# Fitting a minibinder to a BioF2-like acetyltransferase domain

The target is a BioF2-like acetyltransferase domain-containing protein from Cytophagales, possibly just one domain of it.

Target sequence: MTPYVIVKQYNPQLWDIPVYAQPGFLFNEGTHLRQQEGGFHLITALNQVTRQAEARCALFTRAEQVVSPGAAPFGSVEFTKALPEAVLDGLVQTIQETAQESGLRTLRLVNYPHCYAPEQASRLADTLLAQGFRLIGADQNQFLPVGAGSFERAIDPSERRRLMKCRRAGFRFGHWECPAIDEVLSFLQTTRQQQGYRLTIQPERLTHLLATFPDQFPVFAVWDGDCLAALAVAVRVRADILYNFLPASHSDYRTYSPMVMLTDGLFAYCQHHQIRLLDLGISVDSDRQPKLSLMRFKRNLGALDSPKLVFEKAL

The 68-residue minibinder starts as: SIERIFRFLRRRFRRQSRLWRKLLEKARRNYFRDPDGRIYLEIALKVYLQENGGRGARVKRLLRRFSQ

Computed backbone of the complex, before any changes:
């Protein structure tokens, strides 16, 4: 049986952070963790033979809670399929002990969407429940499995007609490889304002992410000539997963629905880069209420459901 | 029957939170689809057992079916 050791570090330097045994989630990488504001505890399970991490969790402090993630869409515990159950149990115990040392009232873990790693997500949920965590959130996450098949042939006929309308109008999809970051920000802010919303990420933080992680935050666009009709900032969450993080379309193009063309292009991009999963995210407003029309739109594009779980435990 | 399980769980969670009403409704709608469509029911059954001190013979029998 391979021996494991659980290691706890506070604000480790990048060179002291254990290397994860496989391609992992961006938001749990040392470079991403260290650019998040505030101190964090990093708890890892090291394989003593390979000296690589096979499980990891970063704990931050926010208000009166210990939280994971800090400043990311999810955190909680990432672990390899091969990790023994006893080691996962011990890691979650160490997470709770570390959180209890803070003197704060609660510990909150926001898990990655179940579809990212269904077996590990199920095992994590089992362990958390067995150790007294309570489920406090179960958002509907929608995603597209990416295979060799045609996106266009798989979508609802009404959306296929909208895709054809964009093509007949001469719209072009592309990966914007050296985006003008100010133009990206301006488009996102304008399109949110047109719908009565604000951009939920601070503009300065988005600028930093695009500049620091350009390969992991690719930008895609649909153009009408020189004009942006739609745009998305995506995240390469893992080598095989692309997350459509900040999609937007301009209200002048409402009758075309360039978002369908954008999604078609993202799907093709995934096929060319051996990305097996295009995550379309959750569909909630700022009050956490479902956006039913958006959910239906994603379903019409062929999206499947997968829960995104949030666990909490009193300390 | 599975519909009786849904009614039982719905009554158990009715006053706890809007989360549980939404979770059980998703489970009911998706129960007969692929394995991903059953995940919501599986989660609800596990939470029931956690809150009931591990007791619930009918719920345990259903979970064993999911694990096979």
């Amino acid at each position: 049986m391979t021996p494991y050791v659980i290691v706890k570090q506070y604000n480790p330097q990048l060179w002291d952070i254990p290397v994860y045994a496989q391609p992992g989630f961006l938001f749990n990488e040392g470079t991403h963790l260290r650019q998040q504001e505030g101190g964090f505890h990093l708890i890892t399970a090291l394989n003593q033979v390979t000296r690589q991490a096979e499980a990891r969790c970063a704990l931050f402090t926010r208000a009166e809670q210990v939280v994971s993630p800090g400043a990311a869409p999810f955190g909680s515990v990432e672990f390899t399929k091969a990790l023994p159950e006893a080691v996962l149990d011990g890691l979650v115990q160490t997470i709770q002990e570390t959180a209890q040392e803070s003197g704060l009232r609660t510990l909150r873990l926001v898990n990655y969407p179940h579809c990212y790693a269904p077996e590990q997500a199920s095992r994590l949920a089992d362990t958390l429940l067995a150790q007294g965590f309570r489920l406090i959130g179960a958002d509907q996450n929608q995603f597209l499995p990416v295979g060799a098949g045609s996106f266009e042939r798989a979508i609802d006929p009404s959306e296929r007609r909208r895709l054809m309308k964009c093509r007949r109008a001469g719209f072009r999809f592309g990966h914007w490889e050296c985006p003008a970051i100010d133009e990206v920000l301006s488009f996102l802010q304008t399109t949110r304002q047109q719908q009565g919303y604000r951009l939920t990420i601070q503009p300065e933080r988005l600028t930093h992410l695009l500049a620091t992680f350009p390969d992991q935050f690719p930008v895609f666009a649909v153009w009408d000539g020189d004009c942006l009709a739609a745009l998305a900032v995506a995240v390469r969450v893992r080598a095989d997963i692309l997350y459509n993080f900040l999609p937007a379309s301009h209200s002048d193009y409402r009758t075309y629905s360039p978002m369908v063309m954008l999604t078609d292009g993202l799907f093709a991009y995934c096929q060319h880069h051996q990305i097996r999963l295009l995550d379309l995210g959750i569909s909630v407003d700022s009050d956490r209420q479902p956006k039913l029309s958006l959910m239906r739109f994603k379903r019409n594009l062929g999206a499947l459901d997968s829960p995104k779980l949030v666990f909490e435990k009193a300390l | 029957s599975i519909e009786r399980i849904f009614r039982f769980l719905r009554r158990r969670f009715r006053r706890q939170s809007r989360l549980w009403r939404k979770l059980l409704e998703k489970a009911r709608r998706n129960y007969f689809r692929d394995p991903d469509g059953r995940i919501y029911l599986e989660i609800a059954l596990k939470v029931y057992l956690q809150e009931n001190g591990g007791r619930g013979a009918r719920v345990k029998r259903l979970l064993r079916r999911f694990s096979q």

The target site combines a helical face (H114 to L129) with strands that include R134 to Q140 and L304 to L309. The binder meets it with helices 2 and 3. Residues numbered above 100 are the target's, and all others named here are the binder's.

Every structure and binding effect below is computed, not measured. Each design is compared with the parent sequence, meaning the best so far.

## The helical face and the strand beside it

Is I39D, which replaces an isoleucine resting against H114 and P307, a poorer binder than the starting sequence? Yes, it is predicted to be poorer, and the swap is dropped. No reliable pose emerges. In this setting, the lost hydrophobic contact probably goes uncompensated.

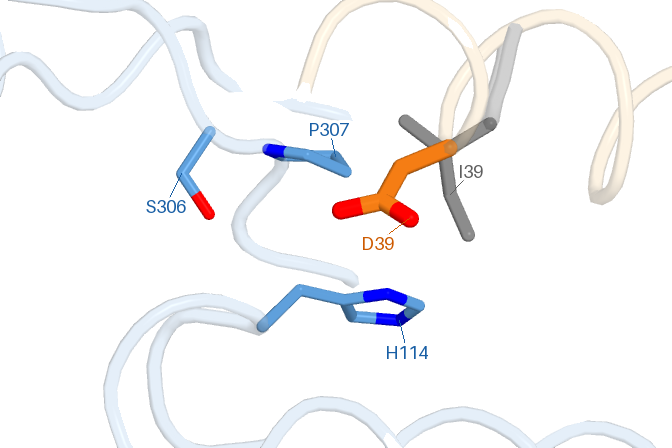
I39D near target H114, S306 and P307, with the old side chain gray, the new one orange and target residues blue. Only one of the repeated predictions is pictured each time, with dashes for its possible hydrogen bonds; the discussion ignores those that don't recur across predictions.

L19, on helix 2, lies against L135, I136 and G137. What is the net effect of L19A? A predicted gain in binding, so this becomes the parent sequence. Alanine keeps only the I136 contact. Fewer contacts don't explain a gain, though a smaller side chain may let the helix sit more comfortably on the strand.

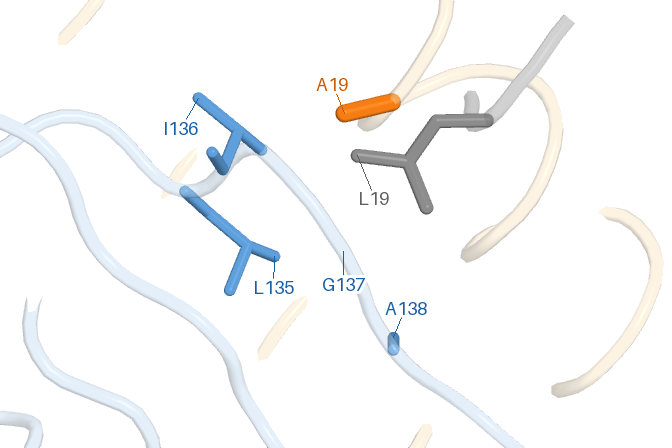
L19A beside target L135, I136, G137 and A138.

E42, on helix 3, has no lasting contact with the target. Does E42R do anything at all? Yes, it weakens predicted binding and is set aside. The arginine forms a salt bridge with D126, so the contacts leave this loss unexplained.

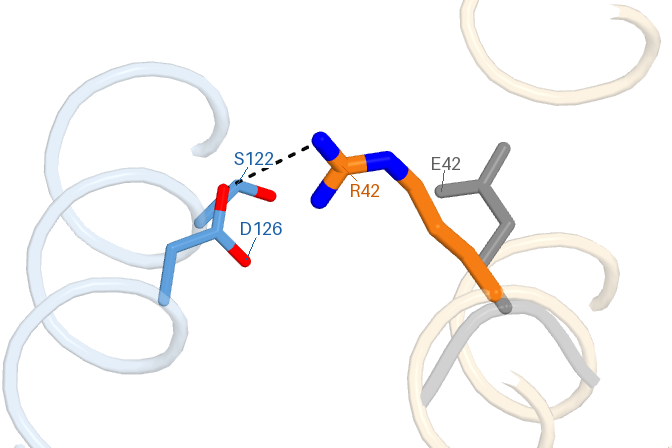
E42R with target S122 and D126.

L23, on helix 2, only grazes L135 and A138. If L23W were built, would it beat the parent sequence? Probably not; it is expected to fall far short. It has no dependable pose, perhaps because tryptophan is too bulky to fit between helix and strands.

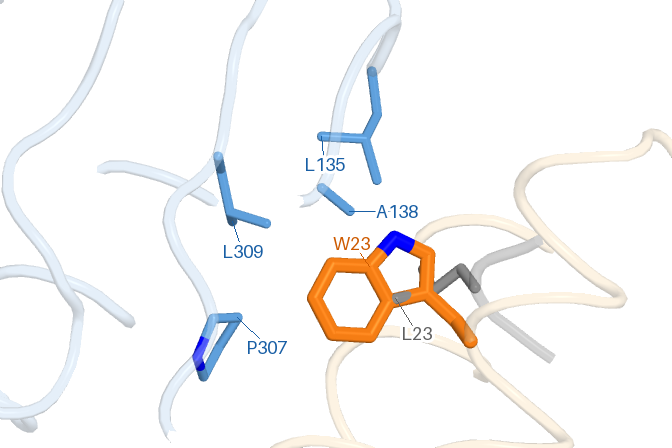
L23W among target L135, A138, P307 and L309.

On helix 3, D36 brushes C115, F143, D305 and S306, while K46 leans on D126 and forms a salt bridge with it. What's the verdict on D36P/K46Y? Unfavorable: much weaker predicted binding. The design finds no convincing placement. Tyrosine removes a positive charge and proline constrains the backbone, so either could be responsible.

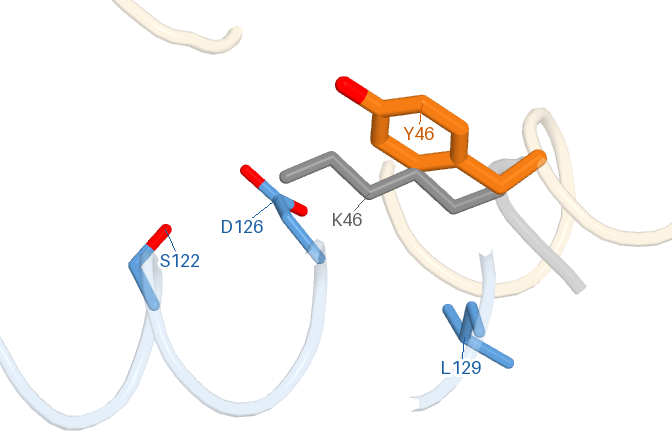
K46Y near target S122, D126 and L129, with the variant laid onto the earlier design's pose.

Does K46H, which changes only that partner of D126, make a poorer binder? Yes, far poorer in the prediction, so the lysine stays. Again the pose is uncertain. Histidine is shorter and mostly uncharged, and both designs suggest that D126 needs a long, positive side chain here.

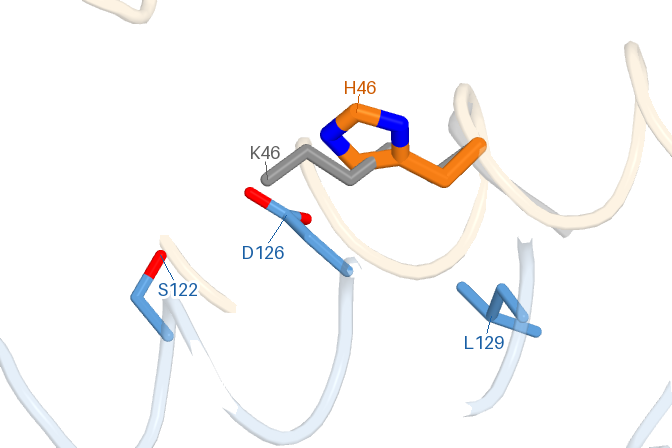
K46H laid onto the earlier design's pose, beside target S122, D126 and L129.

## Around Q140, D305 and L129

K26, on helix 2, hydrogen-bonds to the backbone of A138 and rests on Q140. What is the net effect of K26I? A large predicted gain, and the swap joins L19A in the parent sequence. Isoleucine sits against Q140 and P307, suggesting that this spot suits a compact hydrophobic group better than a charge.

The binder also shifts. A19 picks up L135 and G137, and K22 forms a salt bridge with D139. On helix 3, packing is lost between I39 and P307, I43 and L309, and Q50 and L129.

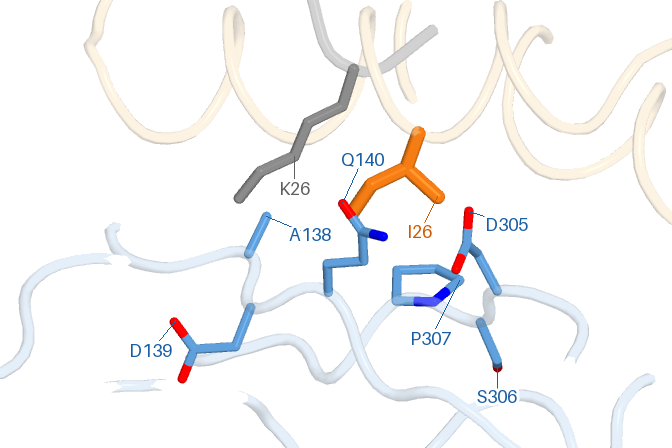
K26I with target A138 to Q140 and D305 to P307.

One turn along, R29 hydrogen-bonds to Q140. Does R29T change binding at all? Not really; it is computed to be about neutral, and the parent sequence keeps arginine. Threonine just reaches D305, and the bridge from K22 to D139 disappears. Neither that bridge nor the hydrogen bond seems essential.

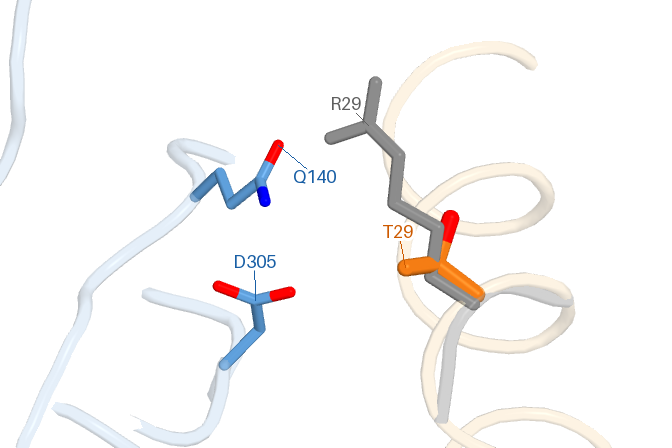
R29T near target Q140 and D305.

L23 now nestles against L135 and P307, while R33, farther along helix 2, touches L304 and hydrogen-bonds to the backbone of A303. Would L23K/R33T outdo the parent sequence if it were made? Probably not; its modelled binding is far weaker. The binder adopts a different pose, with K23 forming a salt bridge to D305 and T33 making no consistent contact. The cause could be a charge on a hydrophobic patch, the loss of R33's grip, or both.

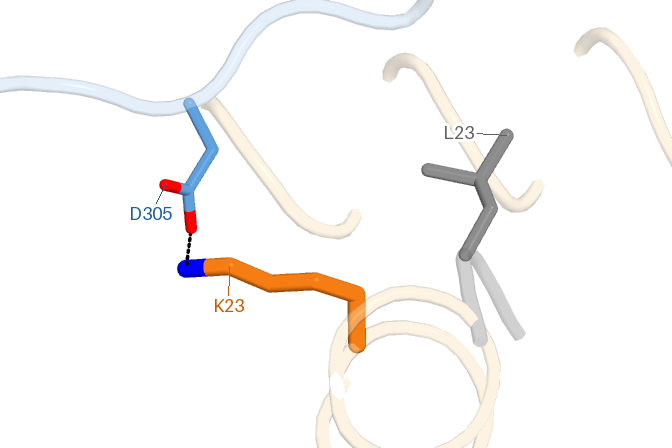
L23K and target D305, with the old binder laid onto the new pose.

What's the verdict on R29P/V47F, which replaces the arginine bonded to Q140 and a helix 3 valine seated on L129 and L135? Strongly unfavorable for predicted binding. No trustworthy pose is found. Proline may disrupt helix 2, and phenylalanine may crowd the valine's niche, but this design cannot separate the two.

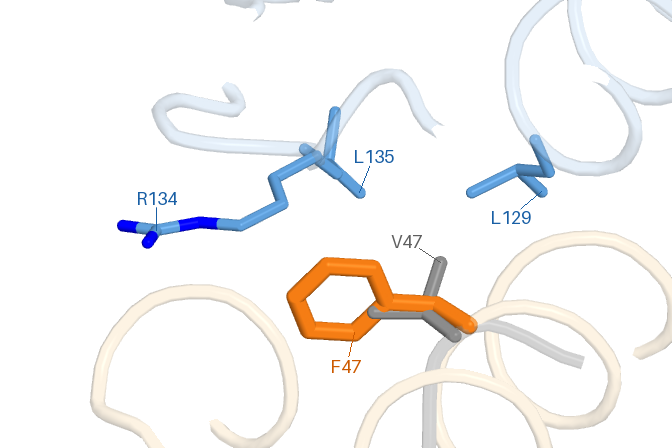
V47F beside target L129, R134 and L135.

Q50, on helix 3, hydrogen-bonds to the backbone of L129 and F133. Is R29L/Q50L, which also replaces Q140's arginine partner, a poorer binder? Yes, it is predicted to be. Both leucines only skim the target, L29 at Q140 and D305 and L50 at L129 and F133, and N30 loses a hydrogen bond to D305. Since position 29 tolerates threonine, suspicion falls on L50, whose side chain cannot hydrogen-bond, though that swap is not tested alone.

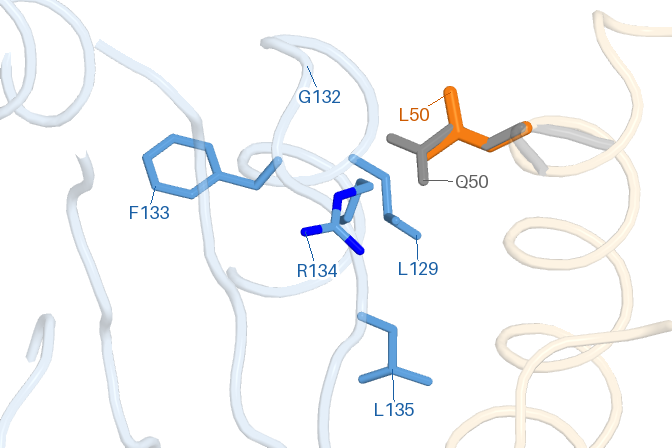
Q50L with target L129 and G132 to L135.

## The helical face and the D305 edge

N30, on helix 2, lies against D305 and hydrogen-bonds to its side chain and backbone, while D36 now rests on P118. What is the net effect of N30K/D36H? A loss in computed binding, leaving the parent sequence unchanged.

K30 forms a salt bridge with D305 but approaches the positive R299, and H36 meets L304. K22 and L23 gain contacts with A138, yet L23 and I26 leave P307, R33 loses its bond to A303, and D34 nears the similarly charged D305. Repulsion and lost packing plausibly outweigh the new bridge.

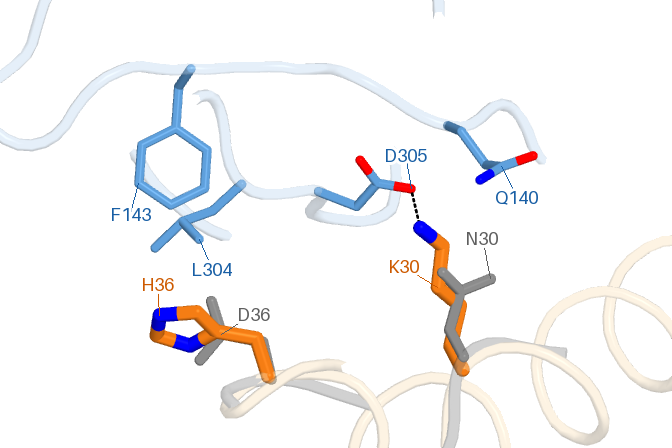
N30K/D36H near target Q140, F143, L304 and D305, with the old binder laid onto the new pose.

In the current parent sequence, I39 only brushes H114 and S122, and E42 still has no steady partner. Does I39D/E42R do anything to binding? Yes, it strengthens it in the prediction, and both swaps are kept.

D39 hydrogen-bonds to H114 and S122, while R42 bonds to S122 and forms a salt bridge with D126. D36 also gains contact with H114, and I43 with A125. Each swap fared worse alone in an earlier background. They may support each other as a polar network, or the shift that came with K26I may have made room for them.

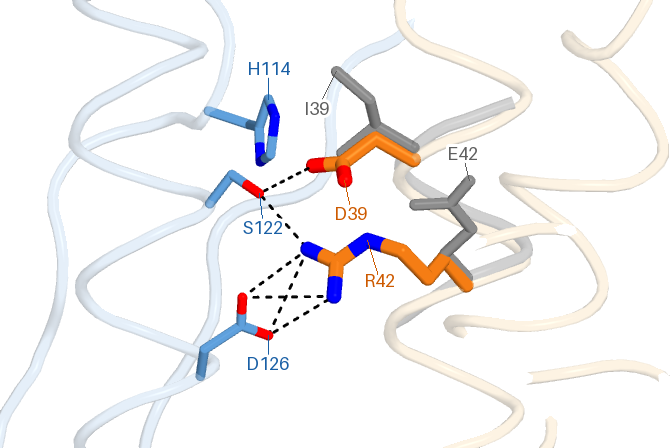
I39D/E42R facing target H114, S122 and D126.

On helix 2, W20 scarcely reaches L135, while N30 touches and hydrogen-bonds to D305. Assuming W20A/N30A were built, would it beat the parent sequence? Most likely, according to the prediction, so both swaps carry forward. A20 only grazes L135, and A30 does the same at D305. I26 adds contacts with A138 and S306, and R33 settles against L304, although D36 leaves H114. Small, helix-favoring alanines may seat helix 2 better, but neither can take sole credit.

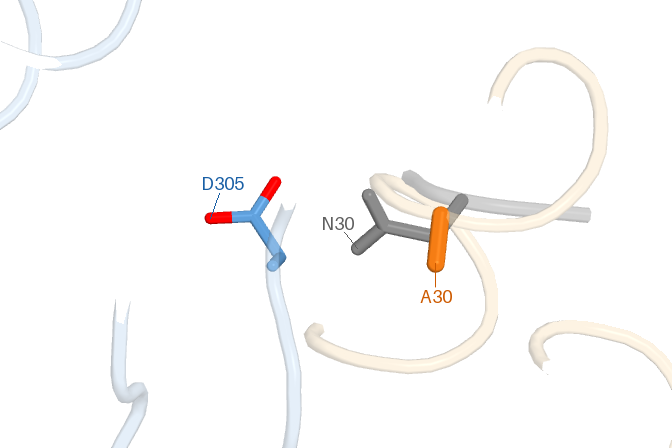
N30A beside target D305.

## What this target wants

The best design overall is L19A/W20A/K26I/N30A/I39D/E42R. It is predicted to bind far better than the start, with a confidently modelled interface.

Its sequence: SIERIFRFLRRRFRRQSRAARKLLEIARRAYFRDPDGRDYLRIALKVYLQENGGRGARVKRLLRRFSQ

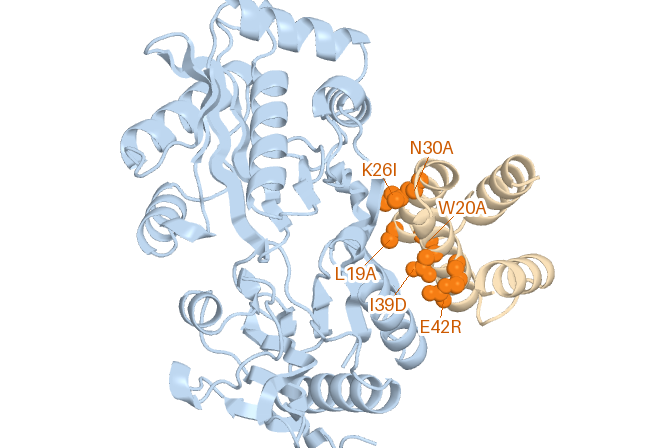
The final complex, with the target pale blue, the binder pale orange and side chains that differ from the start as orange spheres.

On helix 2, the predictions favor modest hydrophobic side chains against the target strands: alanine at 19, leucine at 23 against L135, P307 and L309, and isoleucine at 26 against Q140 and P307. Alanines at 20 and 30 are favored as a pair, and position 29 accepts arginine or threonine.

On helix 3, they favor polar partners for the target's helical face: D39 and R42 together at H114, S122 and D126, and lysine at 46 for D126. The best design also keeps V47 on L129 and L135, and Q50 bonded to the backbone of F133.

The predictions argue against great bulk at 23 and against removing the charge at 46. Less certainly, since the evidence comes from paired swaps, they discourage prolines in these helices, a charge at 23, phenylalanine at 47, leucine at 50 and lysine at 30. A new salt bridge alone is no assurance of better predicted binding.